# Reading a minibinder's interface with Holliday junction resolvase

A loop histidine, flanked by two arginines, marks the binding site on the target, Holliday junction resolvase. Nearby lie a strand edge and a hydrophobic patch. All structures and outcomes here are computed predictions rather than measurements.

Target sequence: MTGRMSRDKGARGERELAGLLAERLGISIQRRLGAARDGGHDIDVPGWAVESKRTEVFAEAYWRQAQQQAEVTGCRPVLFWRASRRPWVAYVDLHDVSPAAFPVRGRHRCTMTMDDWCQLAREVAA

Starting binder: QDVPEGQVELTIYRADVPRFVRAFERTIARLAAEGSEPRVLRILKRTLATIKHRPENVTELEEPQ

A model of the two together, with the target as the first chain:
Amino acid sequence: MTGRMSRDKGARGERELAGLLAERLGISIQRRLGAARDGGHDIDVPGWAVESKRTEVFAEAYWRQAQQQAEVTGCRPVLFWRASRRPWVAYVDLHDVSPAAFPVRGRHRCTMTMDDWCQLAREVAA
Amino acid sequence: QDVPEGQVELTIYRADVPRFVRAFERTIARLAAEGSEPRVLRILKRTLATIKHRPENVTELEEPQ
């Protein structure tokens, strides 16, 4: 598989994810107004740094990248990863699920379905 | 088979596991006593069940030296 094919698959994966999250969360996929960001096809979920990877094998570096992006922006990390013929899987810091149970950010994580994460995102926004 | 296999996978430090089990059970009991069923409660219950019954879904890390 060439690098071009991998980039094209990643770009299609990002568009697919954006559509799915927009539908579930009730947000529109719009270009972001403002000089700092283009919000056209990116998902802007308040308080979350959303990272996506569309590859055949999960790599720990994907999660580290999501953690770094979240740290830079002061947001909660979420990584969506998908292999061919498999559903999207959300990776979330357990601190962000329950700070009382997991008081230290960055130590522990879990996976959940996209639907579970969307409901968590609604609950923490409340 | 409607078991949520593979829906919850965990990466945790081994040394933290006993503290986690206690903290999960305490938090779950508190939320249940409040009469609420937030998504957080369901996630915590799945996480605890995974630690207890699905060790193939748990990656245990060693503390850095």

Each step makes one replacement in the template, the best binder so far, which changes only where stated. Residues belong to the binder unless assigned to the target.

## Step 1: Y13W

Problem: What follows when the strand residue Y13 becomes tryptophan?

Solution: Y13W leaves computed binding about level. Both residues rest against target R107 and make a backbone hydrogen bond to target H108. Added packing on that histidine and a salt bridge from D2 to target R86 bring no clear gain.

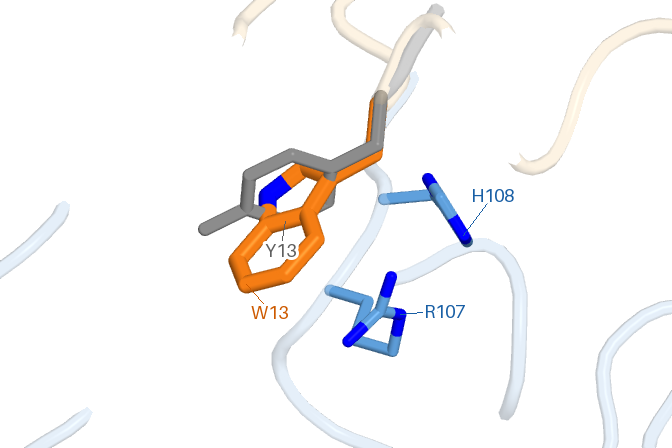
Y13W, with the old side chain gray, the new one orange and target R107 and H108 blue. Here and below, any dashes link polar atoms that lie close in one sampled model; the text follows the consensus of the predictions, so the two can differ.

## Step 2: I43R

Problem: How does arginine fare at position 43 in the second helix?

Solution: I43R is predicted to impair binding severely. Isoleucine sits against target V97, M112 and L120, whereas the variant cannot be placed reliably. This hydrophobic patch probably resists burying a charge.

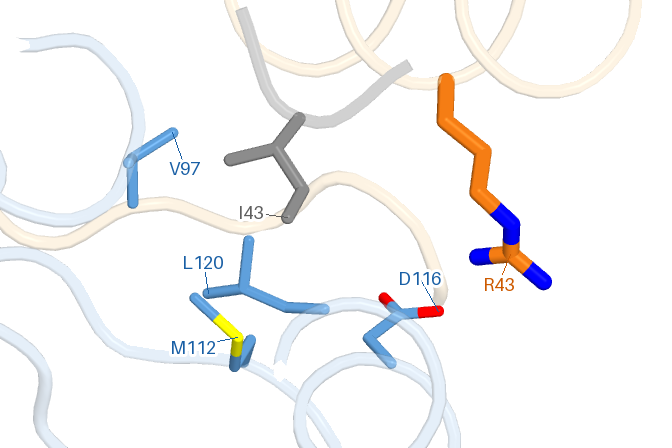
I43R overlaid on the earlier pose, with target V97, M112, D116 and L120.

## Step 3: L44P

Problem: What does proline do at the neighboring position?

Solution: With L44P, computed binding goes down sharply. Leucine only grazes target V97, S98 and F102, yet the variant has no dependable pose. Proline, lacking a backbone amide hydrogen, likely disrupts the helix.

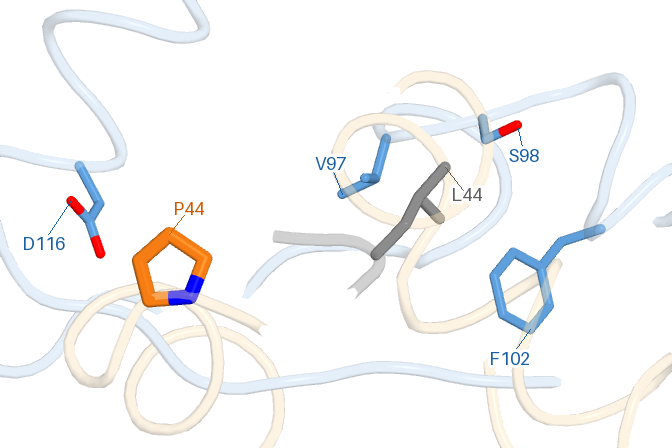
L44P overlaid on the earlier pose, with target V97, S98 and F102.

## Step 4: D16N

Problem: What happens when D16, in the first helix, becomes a neutral amide?

Solution: The predicted effect of D16N is strongly negative. Aspartate forms a salt bridge with target R107 and hydrogen-bonds to target H108. The variant's placement is uncertain, but asparagine's similar size suggests that charge is what matters.

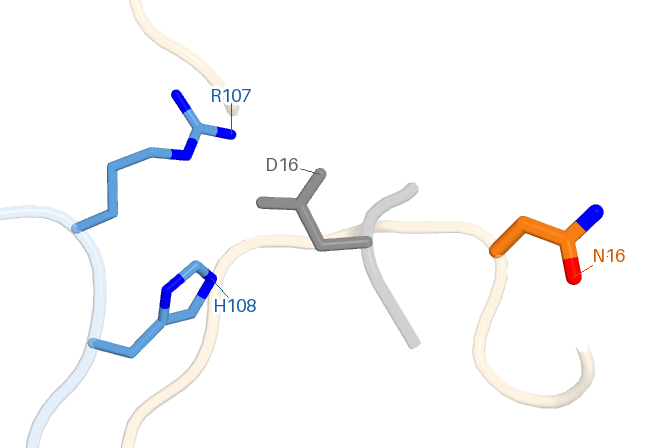
D16N overlaid on the earlier pose, with target R107 and H108.

## Step 5: T11D

Problem: How does aspartate compare with threonine at strand position 11?

Solution: T11D is predicted to impair binding. T11 pairs backbones with target R109, adding packing and another hydrogen bond. No trustworthy pose emerges for aspartate, whose poor fit to strands may outweigh any attraction to arginine.

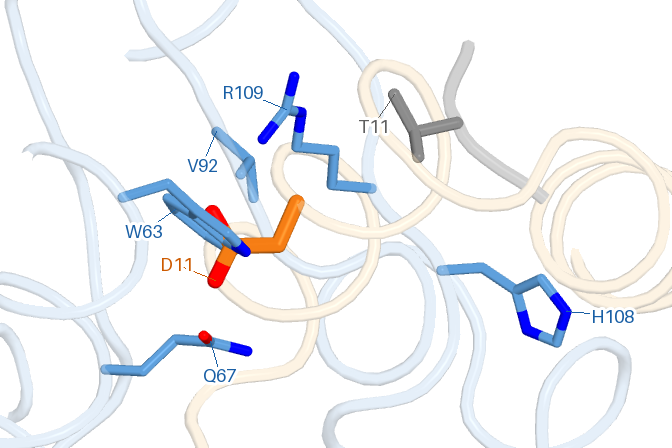
T11D overlaid on the earlier pose, with target residues including H108 and R109.

## Step 6: I12L

Problem: Does the side chain's branch point matter at strand position 12?

Solution: I12L has an essentially neutral predicted effect. Both isomers lean on target H108, so either hydrophobic shape seems adequate.

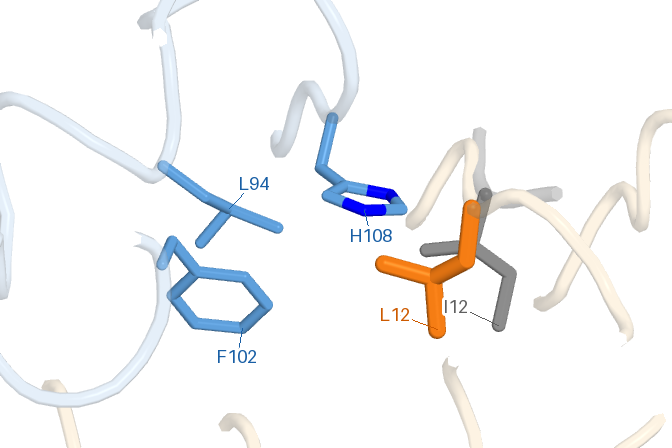
I12L with target L94, F102 and H108.

## Step 7: E9R

Problem: What comes of reversing the charge at strand position 9?

Solution: Computed binding goes up greatly with E9R, which enters the template. Backbone pairing with target T111 persists, although glutamate's other contacts there disappear. Meanwhile V3 settles onto target V89 and T111, and D2 forms a salt bridge with target R86. The benefit may come indirectly, through this docking of the N-terminal tail.

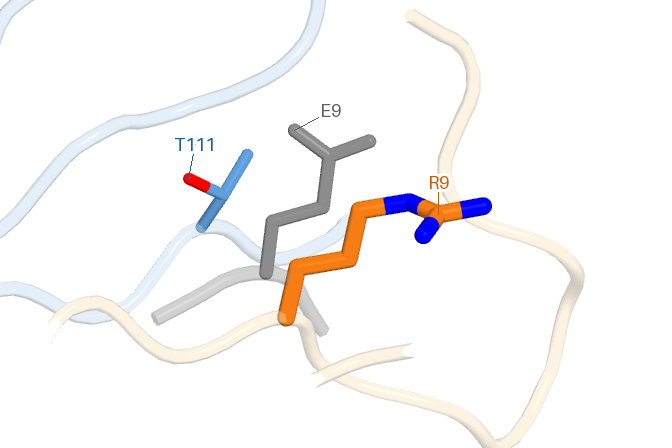
E9R with target T111.

## Step 8: E5L

Problem: Loop residue E5 lies near the like-charged target D115. What does leucine do here?

Solution: The predicted effect of E5L is negative. Leucine removes the like charge but finds no lasting contact, and V3 leaves target V89, T111 and M112. Glutamate may help position the tail.

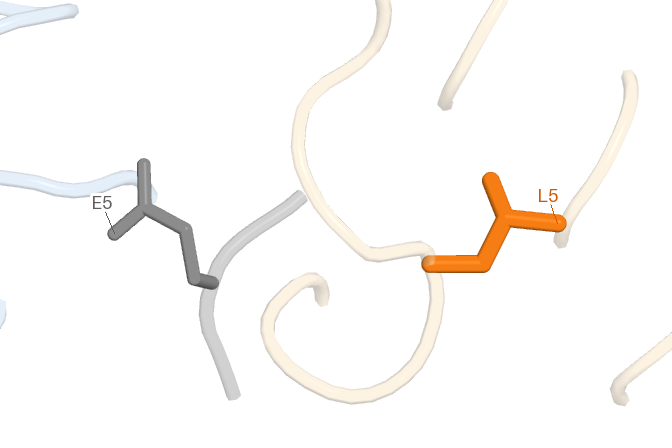
E5L, with the old binder overlaid on the new pose and no target residue near enough to draw.

## Step 9: V3M

Problem: How does a longer hydrophobic side chain fare at tail position 3?

Solution: V3M sends computed binding far down. Valine nestles against target V89, T111, M112 and T113, while methionine makes no stable contact. V8 also loses target C110, and I43 loses target L120. A compact, branched shape apparently fits better.

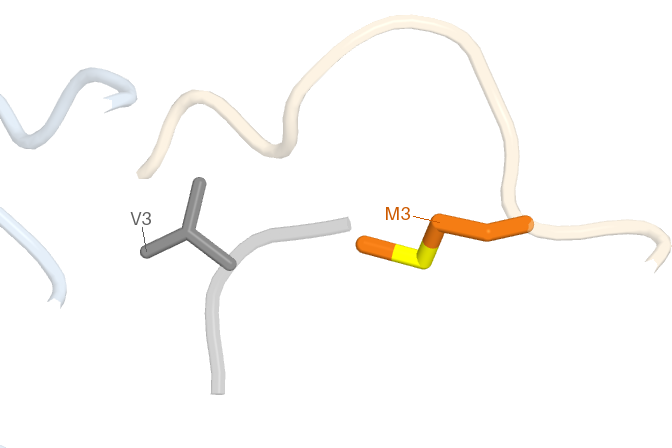
V3M, with the old binder overlaid on the new pose and no target residue in drawing range.

## Step 10: D16Q

Problem: What does the longer amide, glutamine, do at position 16?

Solution: D16Q is predicted to impair binding greatly. Aspartate engages target R107 and H108, whereas this variant has no reliable placement. Both amides lack the negative charge, again implicating the salt bridge.

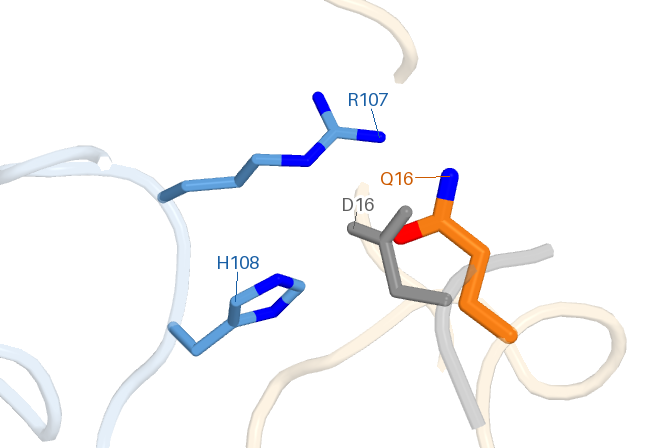
D16Q overlaid on the earlier pose, with target R107 and H108.

## Step 11: V3P

Problem: What if proline occupies tail position 3?

Solution: Computed binding goes down with V3P. Proline does not keep valine's hold around target V89 and T111, while V8 and V40 lose target C110 and V97, respectively. Compactness alone seems insufficient.

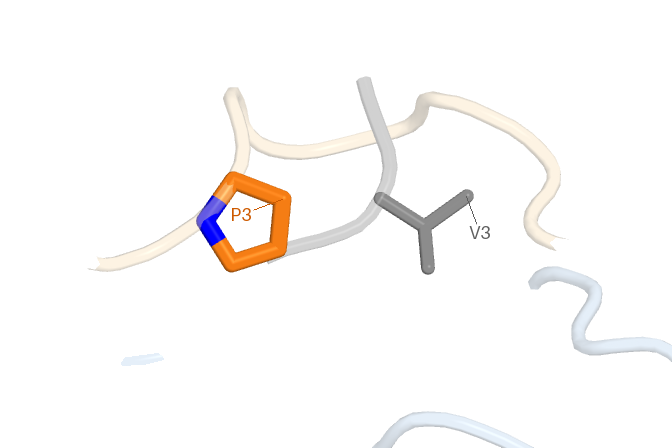
V3P, with the old binder overlaid on the new pose and no target residue close enough to show.

## Step 12: R9Q

Problem: How does a neutral side chain compare with arginine at position 9?

Solution: R9Q has a negative predicted effect. Glutamine keeps the backbone pairing and regains glutamate's extra contacts with target T111, but V3 slips off target V89, T111 and M112. This supports the inference that arginine favors the docked tail.

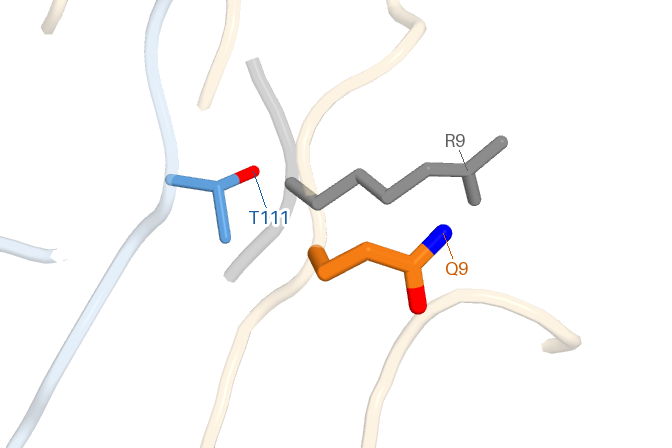
R9Q with target T111.

## Step 13: E5S

Problem: What does small, polar serine do at loop position 5?

Solution: E5S is predicted to impair binding. Serine has no persistent target partner. Although R9 and I43 gain contacts, V3 loses target T111 and M112, and V8 loses target C110. As with leucine, removing glutamate appears to unsettle the tail.

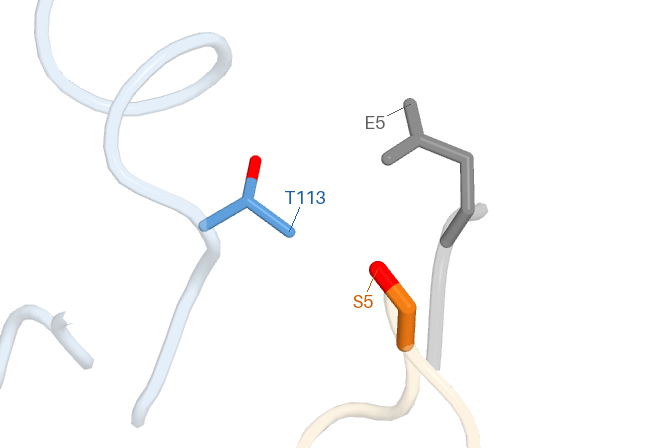
E5S with target T113.

## Step 14: L10Q

Problem: What happens when strand residue L10 turns polar?

Solution: With L10Q, computed binding goes down steeply. Leucine lies against target L94 and C110, and the variant yields no convincing pose. An amide probably suits these nonpolar neighbors poorly.

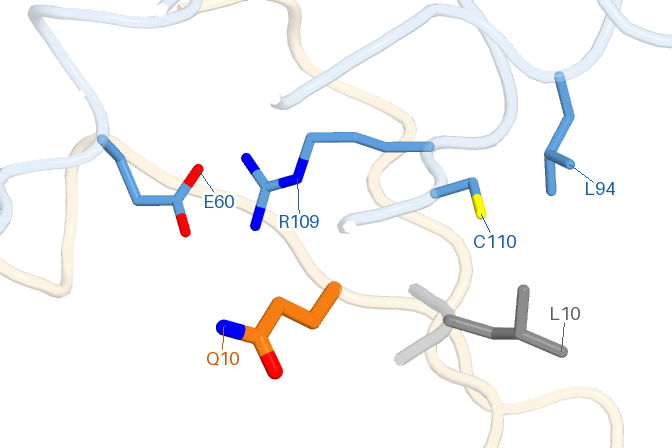
L10Q overlaid on the earlier pose, with target residues including L94 and C110.

## Step 15: I43G

Problem: What follows from removing the side chain at position 43?

Solution: The predicted effect of I43G is strongly negative. The variant's pose is uncertain, but glycine has nothing to cover target V97, M112 and L120 with, and may loosen the helix. Together with I43R, this suggests a need for hydrophobic bulk.

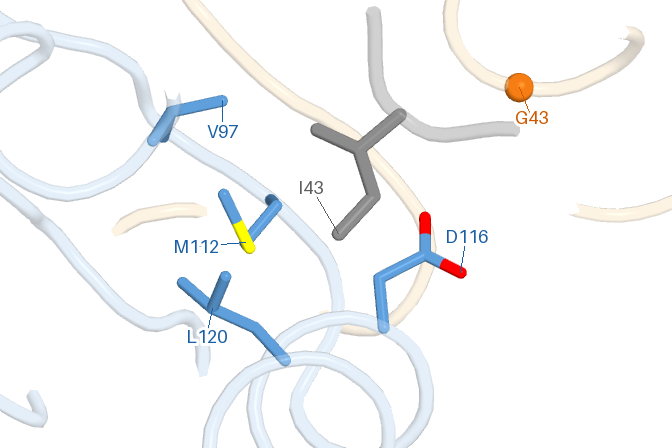
I43G overlaid on the earlier pose, with target V97, M112, D116 and L120.

## Step 16: F24L

Problem: How does leucine compare with the ring of F24 in the first helix?

Solution: F24L is predicted to improve binding greatly and joins the template. Both side chains touch target A101 and F102, so the contacts do not explain the gain. The smaller leucine may simply fit more comfortably.

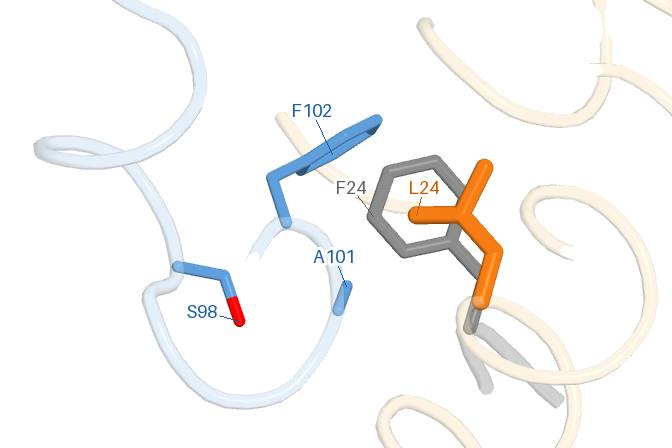
F24L with target S98, A101 and F102.

## Step 17: Y13D

Problem: What does an acid do at strand position 13?

Solution: Computed binding hardly moves with Y13D. Tyrosine's contacts with target R107 and H108 give way to a salt bridge with that arginine. L44 and L61 gain packing, but D16 loses its hold on both target residues. The gains and losses may cancel.

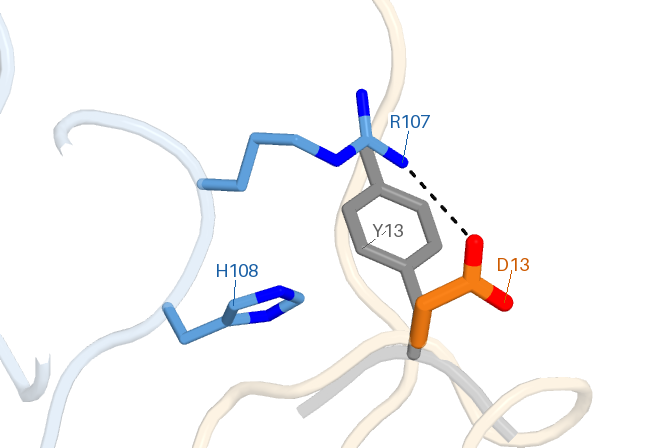
Y13D with target R107 and H108.

## Step 18: R39A

Problem: What happens when R39, in the second helix, shrinks to alanine?

Solution: The predicted effect of R39A is positive, and the template takes it on. Arginine lies against target Q119, E123 and the like-charged R122. Alanine still touches target Q119 and keeps the backbone hydrogen bond to target E123. L44 gains target V97, while V40 loses target L120 and E123. Relief of charge repulsion plausibly explains the gain.

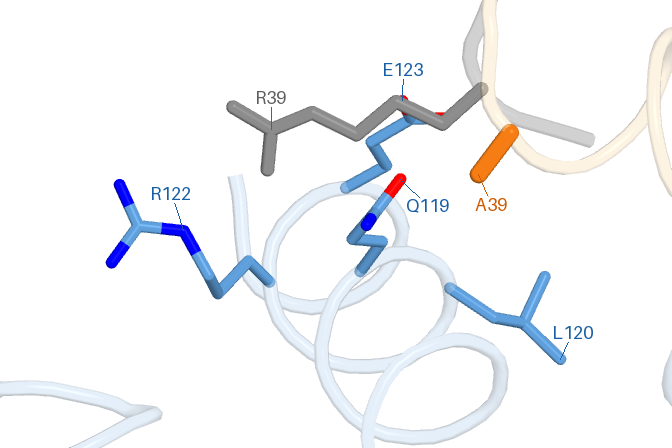
R39A with target Q119, L120, R122 and E123.

## What this target wants

The best design overall carries E9R/F24L/R39A, and its predicted binding is far better than that of the start.

Final binder: QDVPEGQVRLTIYRADVPRFVRALERTIARLAAEGSEPAVLRILKRTLATIKHRPENVTELEEPQ

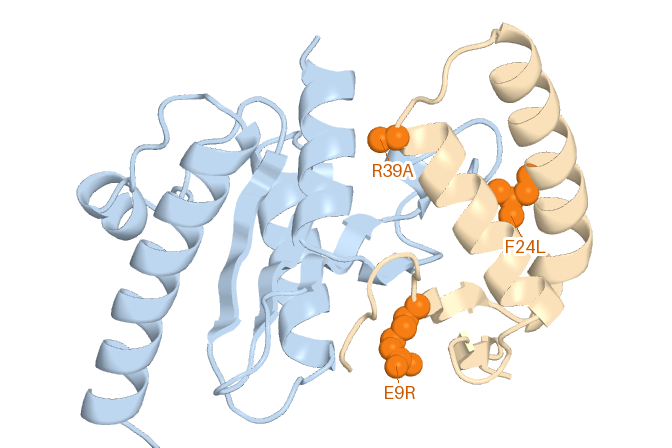
The final complex, with the target pale blue, the binder pale orange and side chains that differ from the start as orange spheres.

The predictions favor a binder strand that pairs with target R109 and T111, with arginine at position 9, hydrophobic leucine at 10 and threonine rather than aspartate at 11. Positions 12 and 13 tolerate the replacements tried. The tail does best with valine at 3, against target V89 and T111, and glutamate at 5.

From the helices, the predictions favor a negative charge at 16, facing target R107 and H108, and leucine over phenylalanine at 24, beside target A101 and F102. They also favor hydrophobic bulk at 43, over target M112 and L120, and alanine over arginine at 39, near target R122. They argue against neutral amides at 16, a polar residue at 10, a charge or a gap at 43, proline at 44 and replacements that dislodge the tail.